Biochemist: The target is a glutaredoxin domain-containing protein from commelinids: MQGGGGVSCAVAGEAPVVGPGPRRLGLTIDPAGDVEAPEERIGRLVRESPVVIFARRGCCMCHVMRRLLAAVGAHATVIELEEAAEEAAASAAAAAAVPALFVGGAPVGGLDGLMGLHLSGRLVPRLREVGALYG

The starting design is a 74-residue minibinder: MEDMTIEEIIEELEKLKKENSGNPEIKKLLDIFIKTAKKYMKNPDNKRRILKKMKEFVKIIIETIKEILEEESN

The predicted pose of the binder on its target:
Amino acid sequence: MQGGGGVSCAVAGEAPVVGPGPRRLGLTIDPAGDVEAPEERIGRLVRESPVVIFARRGCCMCHVMRRLLAAVGAHATVIELEEAAEEAAASAAAAAAVPALFVGGAPVGGLDGLMGLHLSGRLVPRLREVGALYG
Amino acid sequence: MEDMTIEEIIEELEKLKKENSGNPEIKKLLDIFIKTAKKYMKNPDNKRRILKKMKEFVKIIIETIKEILEEESN
Repeated sequence: MQGGGGVSCAVAGEAPVVGPGPRRLGLTIDPAGDVEAPEERIGRLVRESPVVIFARRGCCMCHVMRRLLAAVGAHATVIELEEAAEEAAASAAAAAAVPALFVGGAPVGGLDGLMGLHLSGRLVPRLREVGALYG
Repeated sequence: MEDMTIEEIIEELEKLKKENSGNPEIKKLLDIFIKTAKKYMKNPDNKRRILKKMKEFVKIIIETIKEILEEESN
């Protein structure tokens, strides 16, 4: 049964094309070879870290927000987005635009939202509740 | 020296905004911070606590702006 006539179809569509970005652990299992829809990617990334900021590359305001969170003991995960995904991320965070902050999967908004939590005394307790602080 | 009042802090931030009016990112950052700070200082029960928390953030914002400006001068 070696006549080179492999009747197995498993060979024909097996080689998934993996781009530079989605080559790692969670992105290498792509059942259709397509990238995730923006809202699905945003939802997954928000669930993977207790503090998430979505921002444009080189965003000054995002840099400030990350440092403000670090000063109160939280490490923010910054996710850089291309233009096509910015509106979806901002809408999900209830922000007018990126940078968009989530804490424990819940929308906070932008810099104004982060500041509001801090100045009202709610930021540190909220971070503690979601397990983002270490004392 | 760390006895700045809320009005002195806002005044310092307004000056910094004017000095950086040619940088729209820095201007927007400071506009948001100043507007939010004024909103929260209207509550008399929290003035002392809010001022303390604001000073923490003001220091970080000023340091970050300095770093941005130094990168631009390269």

Where do they meet?

Structural biologist: Binder helices 2 and 3 cover a mostly helical site spanning target Cys60 to Ala71 and Leu111 to Gly121. Every structure and affinity here is predicted from a model, not measured. Each variant is compared with the incumbent, the best binder so far.

Biochemist: What happens with p.Ile32Val and p.Phe57Trp in the binder?

Structural biologist: Ile32 touches target Met61, Leu111 and Asp112; Phe57 touches target Leu68, Met115 and His118. Predicted affinity is essentially unchanged, so the starting design stays. Tryptophan adds target Leu114, Leu123 and a hydrogen bond to His118, while the shorter valine loses Met61. Gains and losses may cancel.

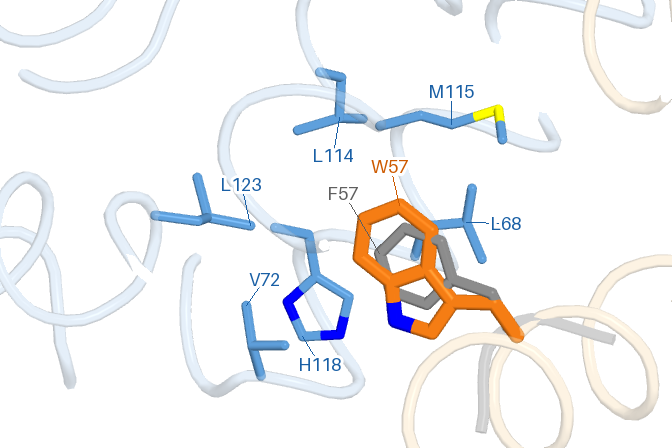
Binder p.Phe57Trp beside target Leu68, Met115 and His118, with the old side chain gray, the new one orange and target residues blue. These views use one predicted model apiece and draw its polar contacts as dashes; only those that persist from model to model count as bonds in the text.

Biochemist: And p.Lys53Arg with p.Met54Phe?

Structural biologist: Lys53 lies against target His118 and Leu119, and Met54 only grazes Leu119. The predicted effect is neutral. Arginine reaches target Gly121 and hydrogen-bonds to the Leu119 backbone, apparently to little benefit, while phenylalanine remains peripheral.

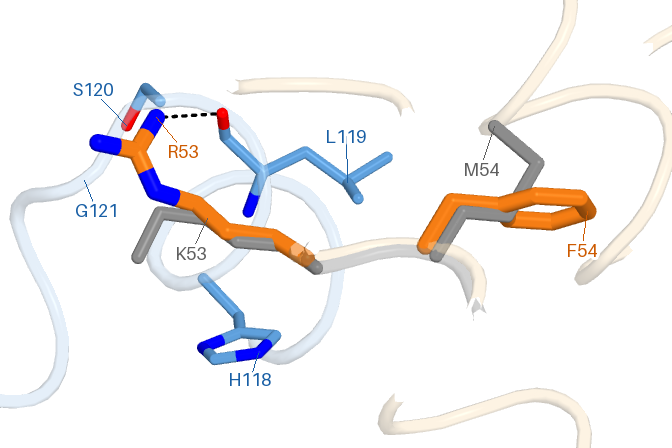
Binder p.Lys53Arg and p.Met54Phe near target His118, Leu119 and Gly121, with the old binder superimposed.

Biochemist: What about p.Ile6Pro with p.Phe57Leu?

Structural biologist: Ile6, in helix 1, has no lasting target contact; Phe57 meets target Leu68, Met115 and His118. This pair is expected to enhance affinity and becomes the incumbent. Leucine keeps those partners and adds target Leu119, while binder Leu29 gains target Cys60 and Met61. A smaller hydrophobe may let the helices settle closer, though Pro6, still outside the interface, could contribute.

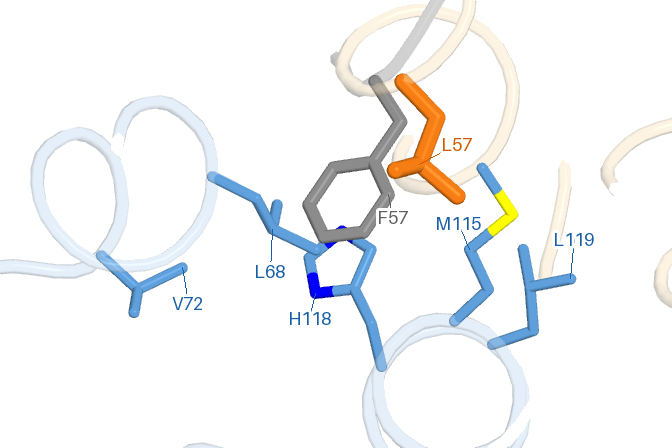
Binder p.Phe57Leu among target Leu68, Met115, His118 and Leu119.

Biochemist: On that background, p.Phe33Trp and p.Ile68Val?

Structural biologist: Phe33 rests on target Met115, and Ile68 on target Cys60. The predicted effect is negative. Tryptophan finds no additional partner, and valine hardly reaches Cys60. Extra bulk in the middle or thinner coverage at the edge could be responsible.

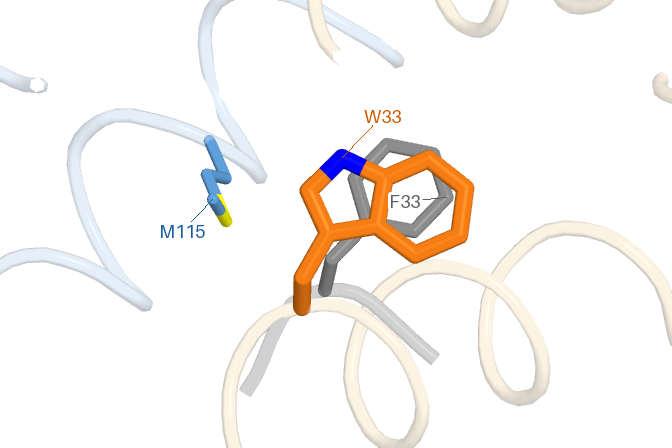
Binder p.Phe33Trp beside target Met115.

Biochemist: How about p.Phe33Met with p.Met54Gly?

Structural biologist: Phe33 contacts target Met115, while Met54 brushes target Leu119. Together they are expected to reduce affinity sharply. Met33 adds target Leu111, but Gly54 makes no stable contact and binder Leu57 loses target Met115. Glycine favors helices poorly and may loosen helix 3.

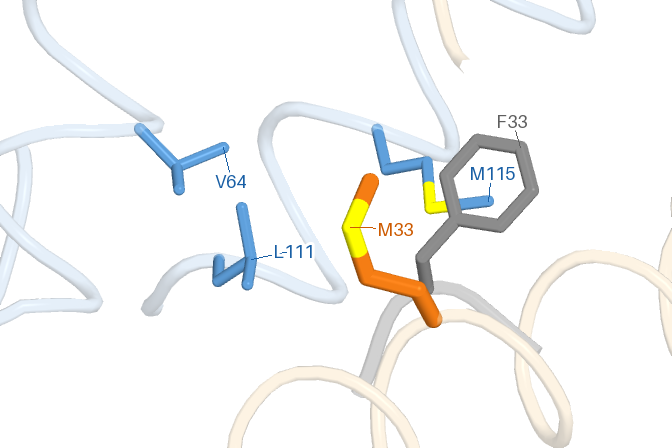
Binder p.Phe33Met near target Leu111 and Met115, with the old binder superimposed.

Biochemist: Take p.Leu29Gln with p.Lys53Thr.

Structural biologist: Leu29 covers target Cys60, Met61 and Val64; Lys53 flanks target His118 and Leu119. Here the predicted effect is strongly negative. Glutamine loses Val64, and although threonine keeps its partners, binder Glu56 loses its hydrogen bond to His118. A polar amide probably suits that greasy patch badly, but neither substitution is isolated.

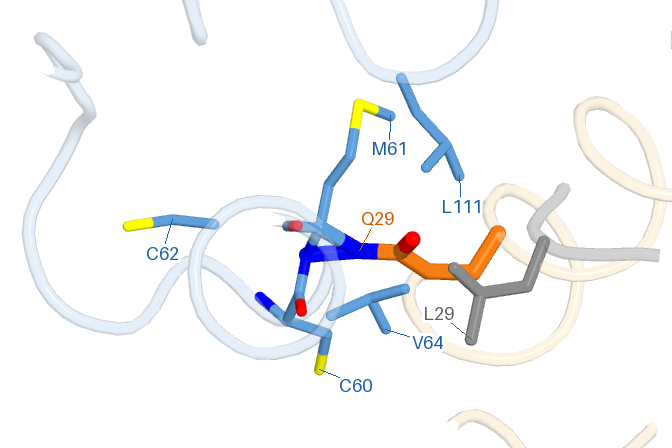
Binder p.Leu29Gln near target Cys60, Met61 and Val64.

Biochemist: What of p.Thr36Asn and p.Ile60Tyr?

Structural biologist: Thr36 touches target Met115, and Ile60 sits against target Val64, Arg67 and Leu68. The variant is expected to reduce affinity. Asparagine gains a hydrogen bond to target Asp112, while tyrosine exchanges Val64 for Ala71. The new bond may not repay a poorer hydrophobic fit.

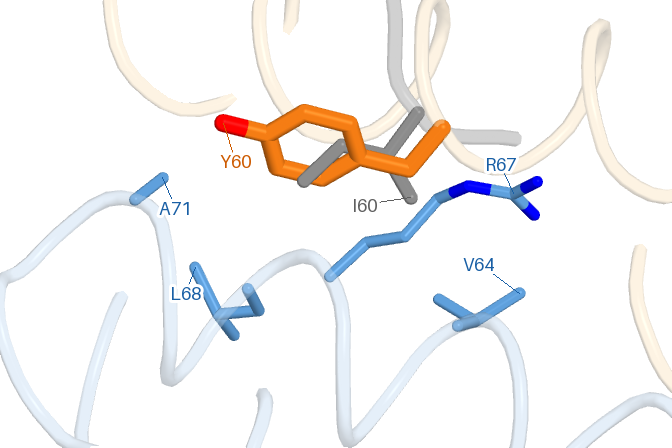
Binder p.Ile60Tyr beside target Val64, Arg67, Leu68 and Ala71.

Biochemist: Suppose p.Phe33Met comes with p.Lys28Pro.

Structural biologist: Phe33 meets target Met115, and Lys28 target Met61. Predicted affinity holds about level, and the incumbent stays. Methionine preserves its contact; proline loses Met61, which seems dispensable for this position. Since Met33 is tolerated here, p.Met54Gly becomes the likelier cause of the earlier drop.

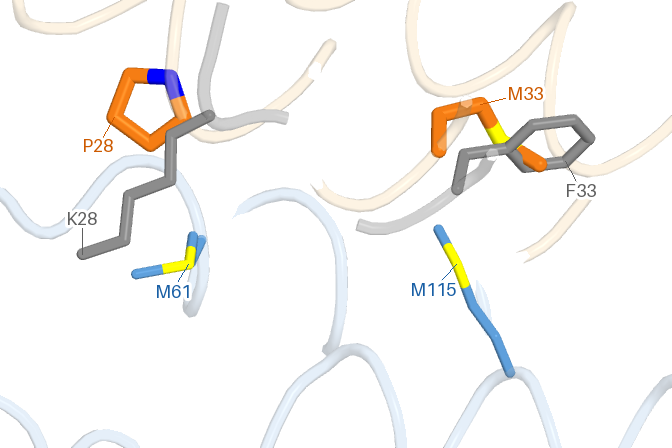
Binder p.Phe33Met and p.Lys28Pro with target Met61 and Met115.

Biochemist: And p.Glu25Gln with p.Phe33His?

Structural biologist: Glu25 lies against target Cys60, and Phe33 against target Met115. The pair is expected to reduce affinity greatly. Both contacts survive, so they don't explain it. Burying a polar histidine beside methionine may be costly, though the lost glutamate charge could matter too.

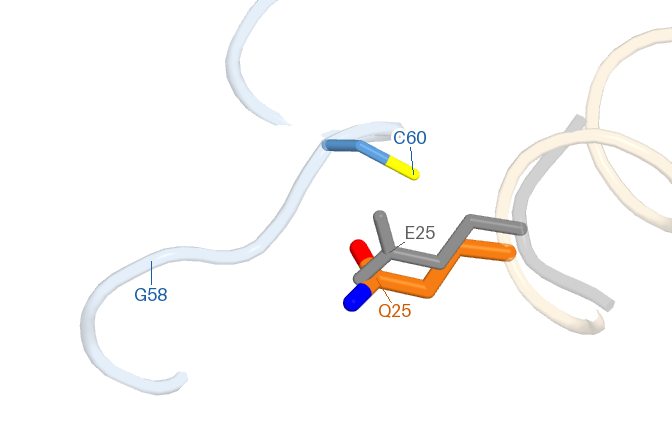
Binder p.Glu25Gln near target Gly58 and Cys60.

Biochemist: How does p.Phe33Ile fare with p.Glu67Ile?

Structural biologist: Phe33 touches target Met115; binder Glu67 hydrogen-bonds to target His63 and forms a salt bridge with target Arg67. The predicted effect is negative. Ile33 adds target Leu111, but Ile67 merely skims its partners. Removing the charge pairing is a plausible cause, although binder Glu56 and Leu57 also lose target His118.

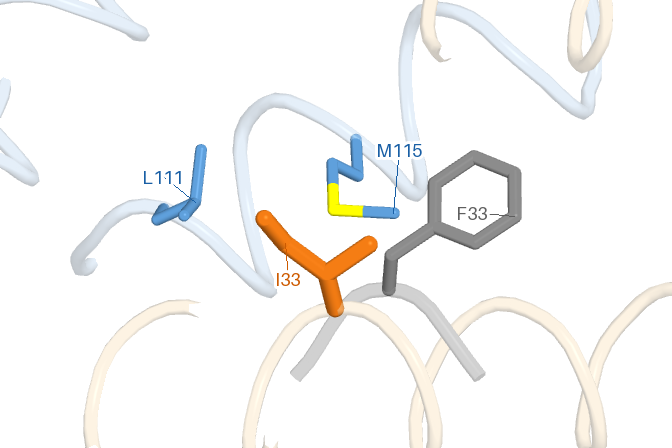
Binder p.Phe33Ile beside target Leu111 and Met115.

Biochemist: Consider p.Leu29Glu with p.Leu57Met.

Structural biologist: Leu29 spans target Cys60, Met61 and Val64; Leu57 meets target Leu68, Met115, His118 and Leu119. This is expected to reduce affinity. Methionine keeps all its partners, whereas glutamate retains only Met61. As with glutamine, polarity at binder position 29 is the natural suspect.

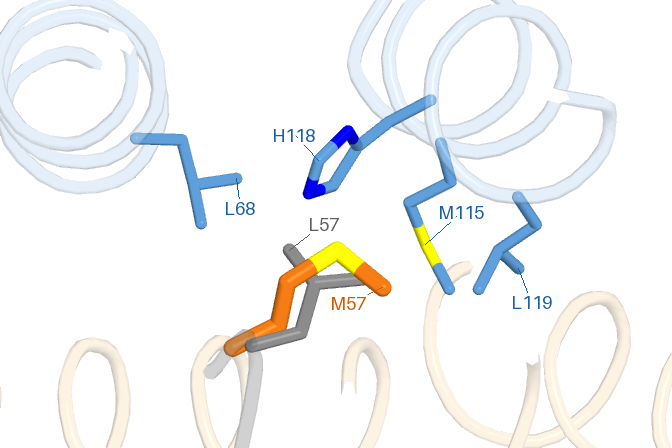
Binder p.Leu57Met among target Leu68, Met115, His118 and Leu119.

Biochemist: What about p.Leu57Arg and p.Ile60Val?

Structural biologist: Leu57 contacts target Leu68, Met115, His118 and Leu119, and Ile60 contacts target Val64, Arg67 and Leu68. The predicted effect is heavily negative. The binder shifts: arginine leaves Leu68 and Met115 for target Gly121 and the Leu119 backbone, and valine makes only glancing contacts. Adding charge while removing bulk probably undoes the hydrophobic center.

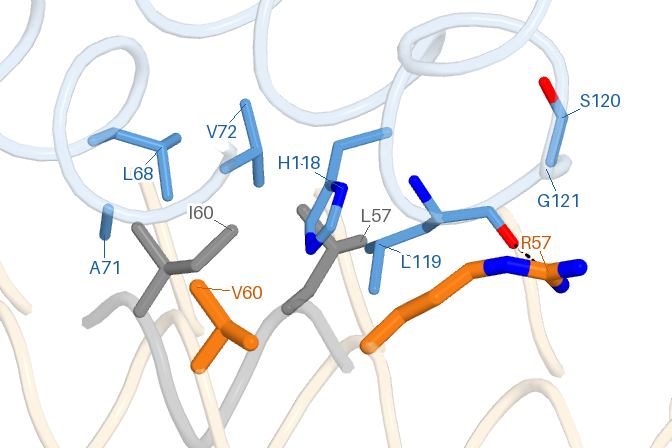
Binder p.Leu57Arg and p.Ile60Val near target Leu68, His118, Leu119 and Gly121, with the old binder superimposed.

Biochemist: And p.Glu56Asp with p.Leu57Phe?

Structural biologist: Glu56 hydrogen-bonds to target His118, while Leu57 touches that residue and target Leu68, Met115 and Leu119. These substitutions are expected to reduce affinity. Aspartate, apparently too short, loses the bond, and phenylalanine loses Leu119. That fits a preference for leucine without proving it.

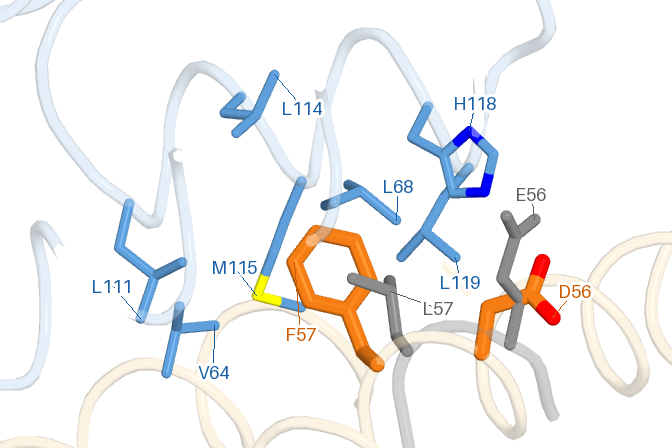
Binder p.Leu57Phe and p.Glu56Asp near target Leu68, Met115, His118 and Leu119.

Biochemist: What comes of p.Leu29Phe with p.Glu63Tyr?

Structural biologist: Leu29 covers target Cys60, Met61 and Val64, and Glu63 lightly touches target Arg67. A large reduction in affinity is expected. Phenylalanine keeps the same partners, tyrosine has no persistent contact, and binder Ile60 loses target Val64. The ring at 29 may wedge the surfaces apart, or the negative charge near Arg67 may be missed.

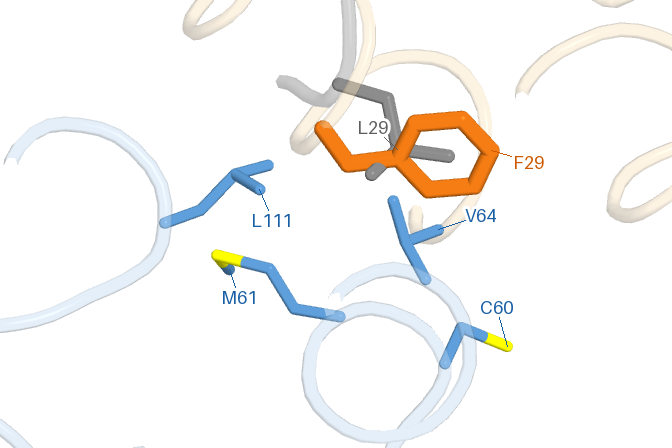
Binder p.Leu29Phe beside target Cys60, Met61 and Val64.

Biochemist: How about p.Tyr40Leu with p.Thr64Val?

Structural biologist: Tyr40 lies over target Gly116, Leu119 and Ser120; Thr64 touches target His63 and Val64. The predicted effect is positive, making this the incumbent. Leucine keeps Leu119 and Ser120, the new valine meets target Val64 and Arg67, and binder Ile32 gains target Met115. Both substitutions remove a hydroxyl, which may ease burial, but their contributions can't be separated. Binder Glu67 loses its bond to His63, suggesting that bond is not essential.

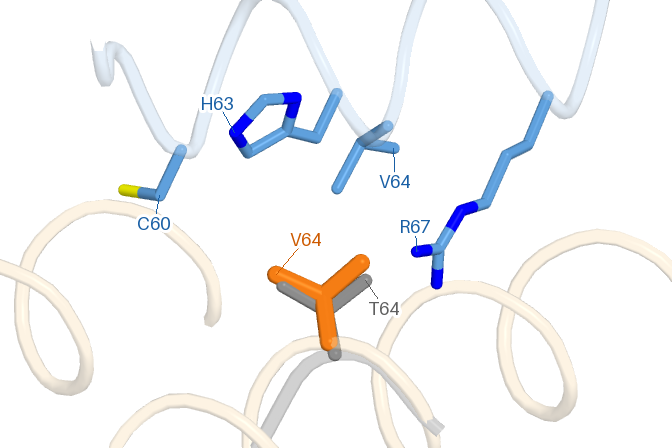
Binder p.Thr64Val near target His63, Val64 and Arg67.

Biochemist: From there, p.Thr36His and p.Ile60Gln?

Structural biologist: Thr36 now touches target Met115 and Leu119; Ile60 meets target Val64, Arg67 and Leu68. The variant is expected to reduce affinity markedly. Histidine hydrogen-bonds to target Asp112, but glutamine keeps only Arg67, and binder Leu40 loses target Leu119 and Ser120. Again, polar gains seem unable to offset lost hydrophobic contact.

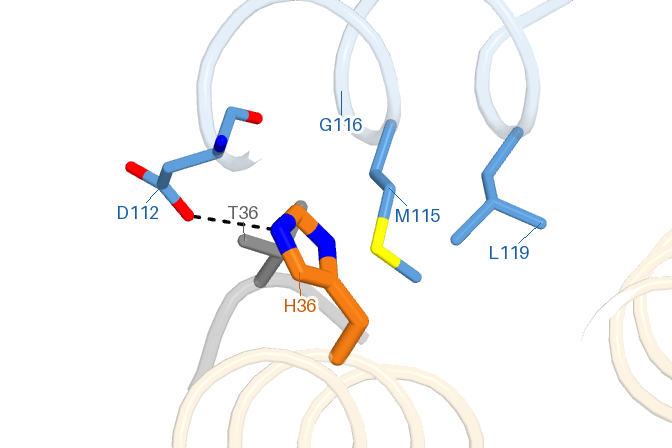
Binder p.Thr36His beside target Asp112, Met115 and Leu119.

Biochemist: Which design comes out best?

Structural biologist: The one carrying p.Ile6Pro, p.Tyr40Leu, p.Phe57Leu and p.Thr64Val. Its interface is modelled with confidence, and its predicted affinity is far above the starting design's: MEDMTPEEIIEELEKLKKENSGNPEIKKLLDIFIKTAKKLMKNPDNKRRILKKMKELVKIIIEVIKEILEEESN

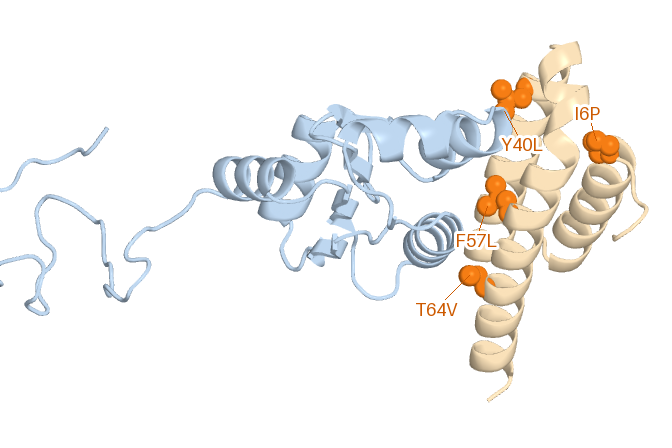
The final complex, with the target pale blue, the binder pale orange and side chains that differ from the start as orange spheres.

Biochemist: So what does this target want?

Structural biologist: The predictions favor medium-sized aliphatic side chains across the center, with the caveat that substitutions come in pairs. Binder Leu29 covers target Cys60, Met61 and Val64; binder Leu57 and Leu40 meet target Leu119; binder Ile60 and Val64 cover target Val64 and Arg67. Target Met115 is surrounded by binder Ile32, Thr36, Leu57 and position 33, where phenylalanine or methionine appears suitable.

At the rim, they favor keeping binder Glu56 long enough to reach target His118, and binder Glu67 paired with target Arg67. They disfavor variants with polar or charged residues at binder positions 29, 33, 57 or 60, bulkier rings at 29, 33 or 60, or glycine at 54. Extra hydrogen bonds don't appear worth the loss of a close hydrophobic fit.